The starting design was an 81-residue helical minibinder that laid its third and fourth helices against a predicted transcriptional regulator from Eubacterium sp. CAG:841, or possibly one domain of it. All structures and outcomes here were computed, and experiments might show otherwise.

Target sequence: MLIIKDLRKQKKLSQQQVSEQLGITRVALSHYETGKREPNLRMLQKLSEFYNVSIDYIITGKDFIKSER

Starting binder: MSERILRMIEKLSAEEALEAAKSLLRKWEENPKLAEEQAGIFTALMQHALAKTEGDPEKEREYNEGIAAFIRLVRKAKAQQ

Here is the predicted structure of the unmutated complex.
Amino acid sequence: MLIIKDLRKQKKLSQQQVSEQLGITRVALSHYETGKREPNLRMLQKLSEFYNVSIDYIITGKDFIKSER
Amino acid sequence: MSERILRMIEKLSAEEALEAAKSLLRKWEENPKLAEEQAGIFTALMQHALAKTEGDPEKEREYNEGIAAFIRLVRKAKAQQ
Repeated sequence: MLIIKDLRKQKKLSQQQVSEQLGITRVALSHYETGKREPNLRMLQKLSEFYNVSIDYIITGKDFIKSER
Repeated sequence: MSERILRMIEKLSAEEALEAAKSLLRKWEENPKLAEEQAGIFTALMQHALAKTEGDPEKEREYNEGIAAFIRLVRKAKAQQ
């Protein structure tokens, strides 16, 4: 549902590596990636900062801002 | 999202930003496709509200309920395509 898994695979990182950086368990990250659990706003901020993408992009999967090309 | 809109959001209190975000959700319940087009405004309002609210779990619960509602509306909009 959210593009979190795709972002992780693009960086070629394991769930364990990402979960350690985010301060959560690997199982919790797996649940966010599969949609079994929805991230709250603070978790979305952490994901946004870690992957360097906007929160709305994480949720919609669409490029929201194209003015910088 | 325009610089004018971002500057308007910066001037809002946490309560004003949350109320504006709730107003967007009400409009999107009638037309879920608007949620994808205005997602950036909604998330900017919620991030602003959170930044102006430090350590208040009741306010954070309200913000998280709004985020959950937004995710549900985006999922619904995608299912209708």

Binder residues L50, I67, F70, I71 and V74 covered a hydrophobic patch around target L41 and I59, while binder T43 and Q47 rested on target I55. Binder E36, E60 and R75 formed salt bridges with target K62, R42 and E38, respectively. Binder N64 and K78 hydrogen-bonded to the target backbone at L41 and T60.

## Step 1: positions 39 and 75

A39->E/R75->L ranked far worse than the start, which remained the working design. No reliable complex was predicted. Leucine could not keep the salt bridge to target E38, and glutamate brought negative charge near target D56, so either substitution may have done the damage.

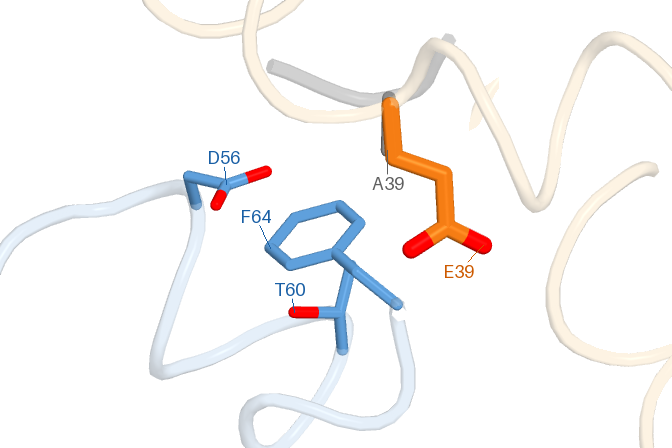
A39->E near target D56, T60 and F64, with the old side chain gray, the new one orange and target residues blue. Each close-up shows one of several predicted models, with close polar atoms joined by dashes; the description keeps to bonds found in a majority of the models.

## Step 2: positions 40 and 71

G40->A/I71->M scored above the start and became the working design. The longer, flexible methionine kept isoleucine's contact with target I59 and also reached E38. Alanine, like glycine, only grazed target D56, but may have steadied helix 3. Either effect could explain the gain.

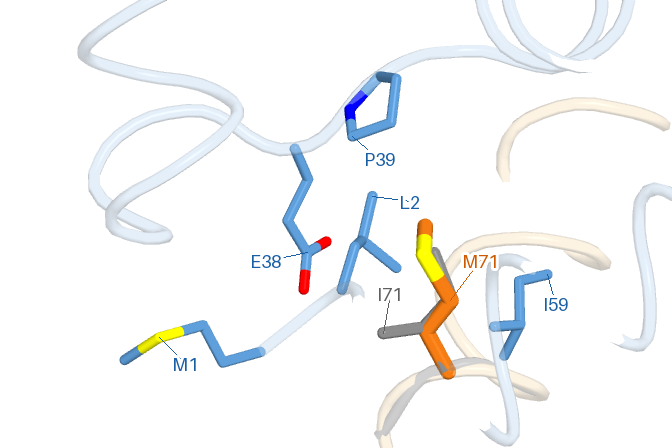
I71->M beside target E38, P39 and I59.

## Step 3: positions 40 and 67

A40->V/I67->M was predicted to be harmless, but brought no gain and was not kept. Valine made fuller contact with target D56, and methionine lay against target L41 as isoleucine had. Extra nonpolar surface beside an aspartate probably offered little.

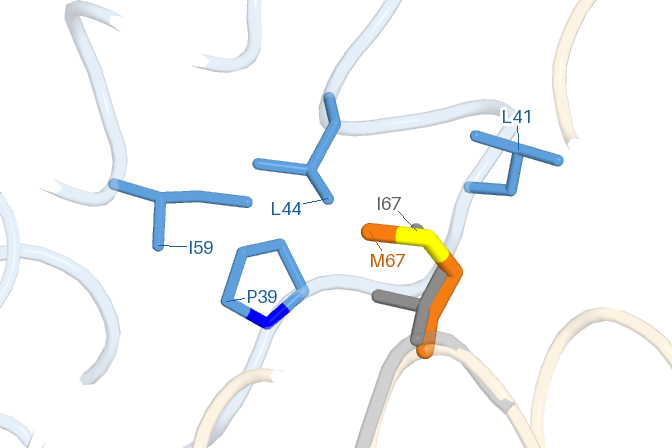
I67->M among target L41, L44 and I59.

## Step 4: positions 67 and 70

I67->M/F70->M ranked worse than the working design. The methionines still met target L41 and I59, respectively. Elsewhere, binder A40 and E60 gained packing, while binder T43 lost target D56 and binder M71 lost target E38. Since I67->M had been tolerated in step 3, removing the rigid ring of F70 was the likelier cause.

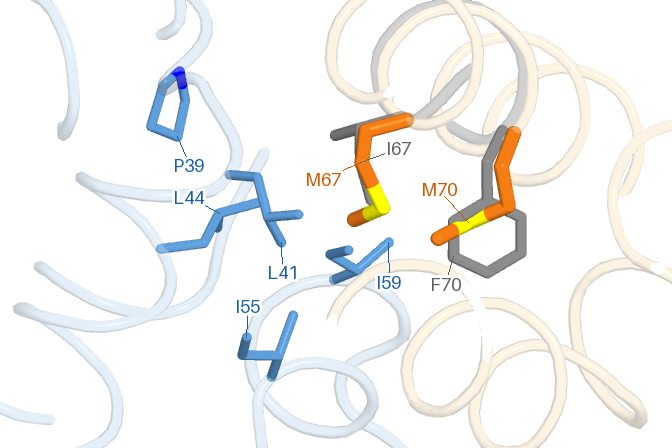
I67->M/F70->M facing target L41, I55 and I59.

## Step 5: positions 50, 60 and 67

L50->M/E60->S/I67->E scored far below the working design, and the binder could not be placed with confidence. Serine gave up the charge that paired with target R42, and glutamate put a charge where isoleucine had covered target L41. Both were plausible causes, though replacing L50, which touched the same two residues, may have contributed.

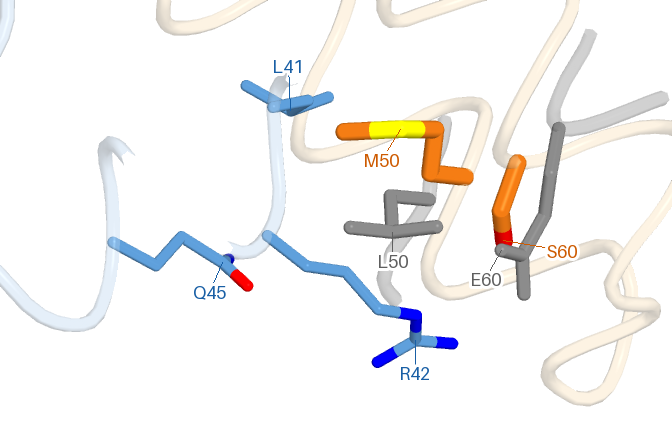
L50->M/E60->S near target L41, R42 and Q45, with the variant overlaid on the earlier pose.

## Step 6: positions 24, 36 and 47

L24->M/E36->I/Q47->E was predicted to be helpful, and all three substitutions entered the working design. Binder E47 stayed against target I55 and added a hydrogen bond to Q45, whose amide suits a carboxylate partner. Isoleucine at 36 lost the salt bridge to target K62 and only brushed that loop, while position 24 had no lasting target contact. The new hydrogen bond may explain the gain, but it was not tested alone.

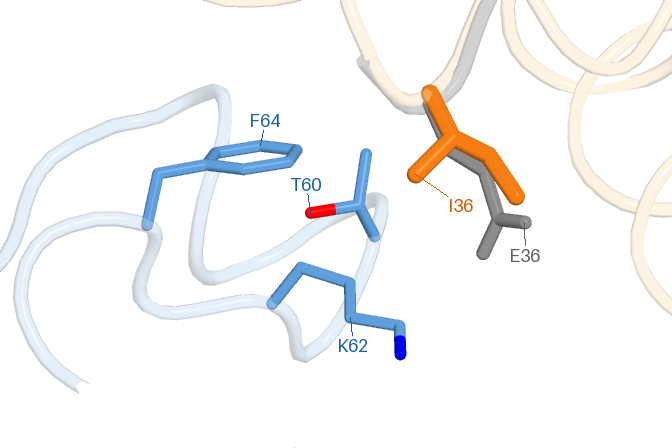
E36->I beside target T60, K62 and F64.

## Step 7: positions 43, 64 and 66

T43->V/N64->D/G66->A ranked about level with the working design, which stayed unchanged. Valine, shaped much like threonine, still sat on target I55 and D56. Aspartate preserved the contact with target N40 and the hydrogen bond to the L41 backbone. Binder position 66 made no consistent contact either way.

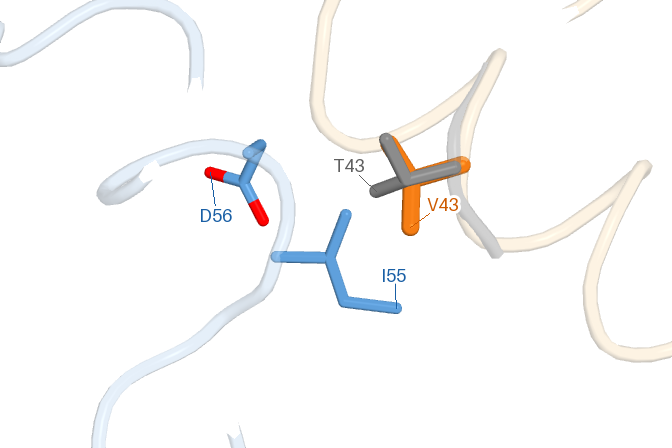
T43->V against target I55 and D56.

## Step 8: positions 6 and 64

L6->A/N64->D was predicted to be harmless and was not carried forward. Binder position 6, in helix 1, did not engage the target. Aspartate again held the bond to the target L41 backbone, presumably because its oxygen could accept a hydrogen bond as asparagine's had.

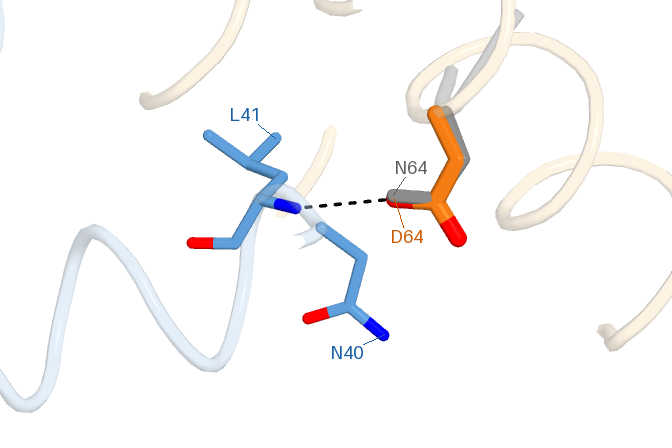
N64->D next to target N40 and L41.

## Step 9: positions 36, 60 and 63

I36->V/E60->Y/Y63->I ranked far worse. Binder V36 and I63 made closer contact with target K62 and L41, respectively, but tyrosine at 60 merely skimmed target R42. Losing that salt bridge probably outweighed the added packing.

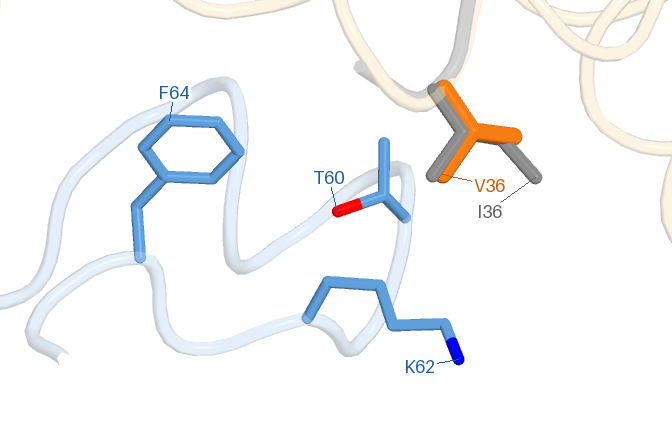
I36->V near target T60, K62 and F64.

## Step 10: positions 36, 37 and 64

I36->R/E37->K/N64->M was predicted to be very harmful, leaving no dependable binding arrangement. Binder positions 36 and 37 had lightly touched the target loop carrying K62 and F64, where the lysine might repel two new positive charges. The methionine side chain also could not replace asparagine's hydrogen bond to target L41.

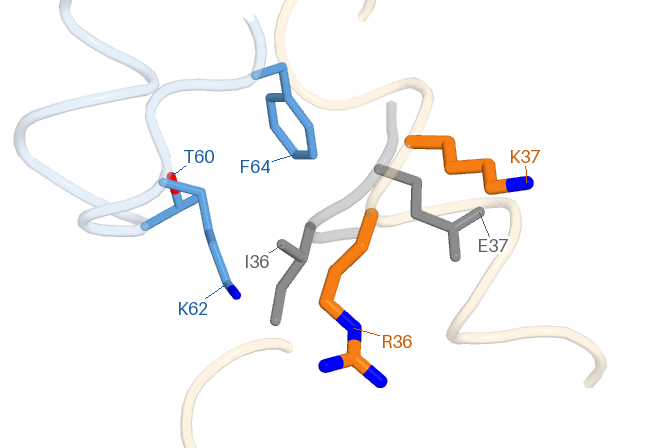
I36->R/E37->K by target T60, K62 and F64, with the variant overlaid on the earlier pose.

## Step 11: positions 36, 40 and 74

I36->D/A40->Y/V74->A scored below the working design. Among several new contacts, aspartate settled against target K62 and F64, and tyrosine against D56, F64 and I65. However, alanine surrendered most of valine's packing on target I59 and T60, and binder K78 lost its backbone hydrogen bond. These losses apparently mattered more than the gains.

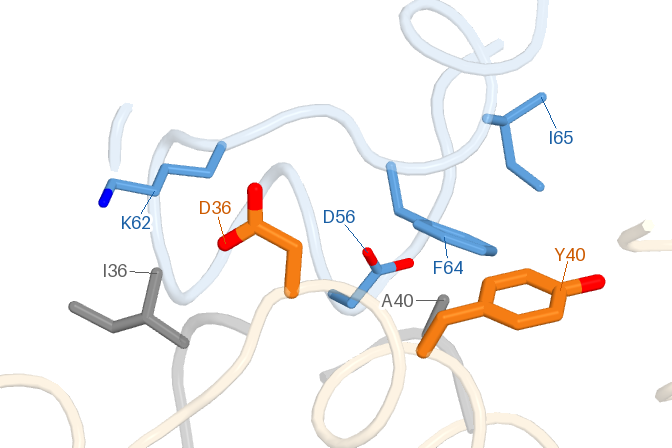
I36->D/A40->Y with target D56, K62, F64 and I65, the old binder overlaid on the new pose.

## Step 12: positions 57 and 64

P57->E/N64->D scored about the same as the working design and was set aside. Neither residue at binder position 57 held a target contact, and D64 again reproduced asparagine's interactions with target N40 and L41.

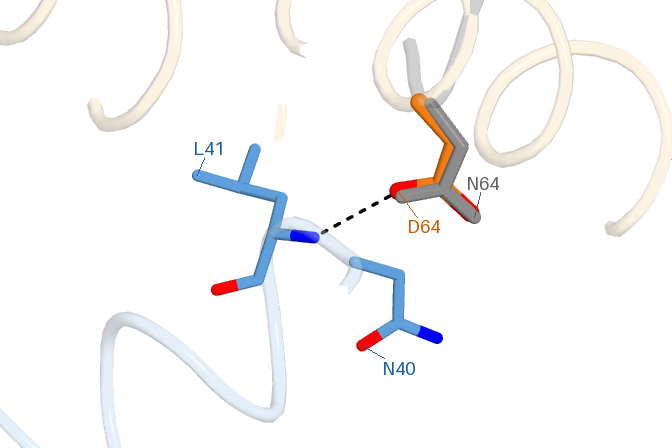
N64->D alongside target N40 and L41.

## Step 13: positions 43 and 64

T43->V/N64->D ranked roughly even, so the working design stood. Both positions kept their partners, suggesting that threonine's hydroxyl was dispensable. Binder E54 gained a salt bridge to target R42, with no evident benefit.

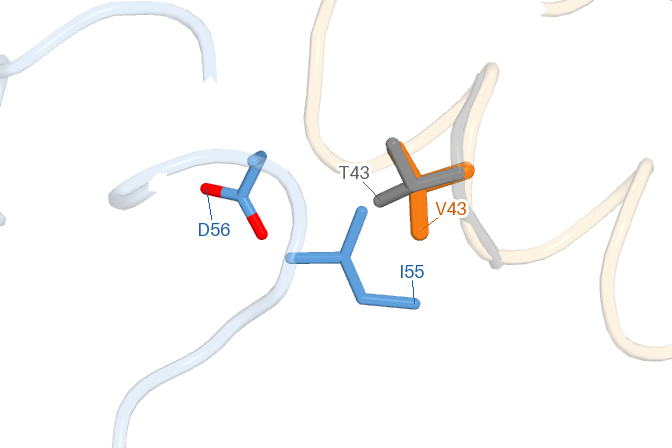
T43->V beside target I55 and D56.

## Step 14: positions 60 and 63

E60->D/Y63->F was predicted to be harmful. Aspartate retained the salt bridge to target R42, phenylalanine met target L41 more fully than tyrosine had, and binder I67 picked up target L44. The contacts did not explain the decline.

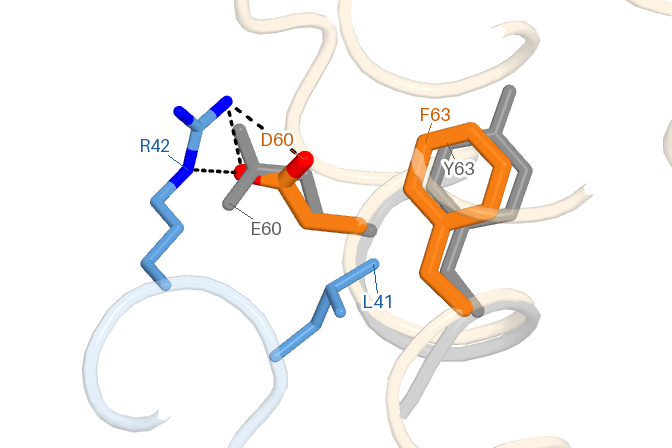
E60->D/Y63->F facing target L41 and R42.

## Step 15: positions 43, 46 and 75

T43->N/M46->F/R75->Y ranked far worse, and no trustworthy complex emerged. As in step 1, the arginine that paired with target E38 was gone, suggesting a shared cause. Still, asparagine may have fitted target I55 poorly, and phenylalanine may have crowded target L41, which methionine had only grazed.

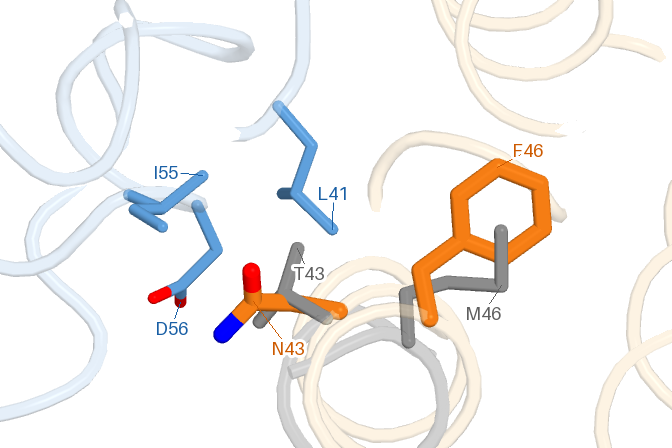
T43->N/M46->F near target L41, I55 and D56.

## Step 16: positions 74 and 78

V74->W/K78->L scored far below the working design. Tryptophan lay on target T60 and K62 instead of I59 and T60, perhaps too bulky for valine's place. Leucine lost lysine's packing and backbone hydrogen bond at target T60, and the bond between binder E47 and target Q45 also disappeared.

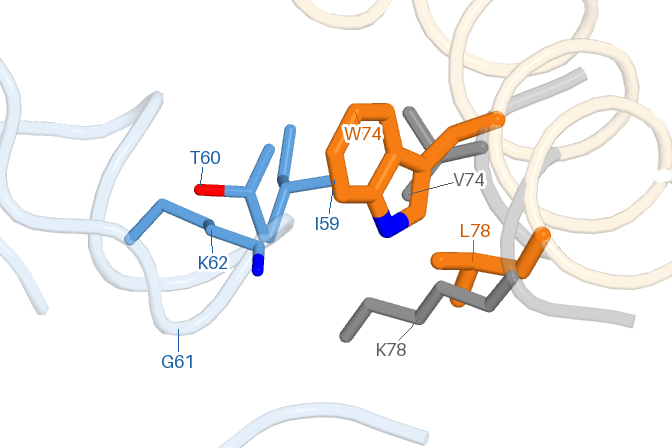
V74->W/K78->L beside target I59, T60, G61 and K62.

## The resulting design

The best design came from step 6 and ranked far better than the start, with a confidently predicted interface. It carried L24->M/E36->I/G40->A/Q47->E/I71->M.

Final binder: MSERILRMIEKLSAEEALEAAKSMLRKWEENPKLAIEQAAIFTALMEHALAKTEGDPEKEREYNEGIAAFMRLVRKAKAQQ

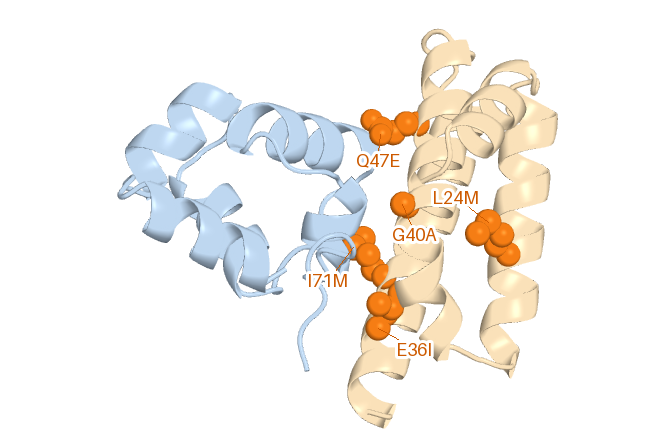
The final complex, with the target pale blue, the binder pale orange and side chains that differ from the start as orange spheres.

## What the target wanted

The predictions favored a hydrophobic binder face over target L41 and I59: L50, I67, an aromatic ring at 70, methionine at 71 and a medium-sized valine at 74. Around it, they favored binder E47 for target Q45, E60 for target R42 and R75 for target E38. The target backbone was engaged by binder K78 and a small hydrogen-bond acceptor at 64, either asparagine or aspartate. Binder position 43 accepted threonine or valine.

Because substitutions came in groups, these individual roles remained inferences. The patterns to avoid were removing the charged partners of target R42 or E38, placing charge against target L41, adding positive charge near target K62, and giving up the backbone hydrogen bonds.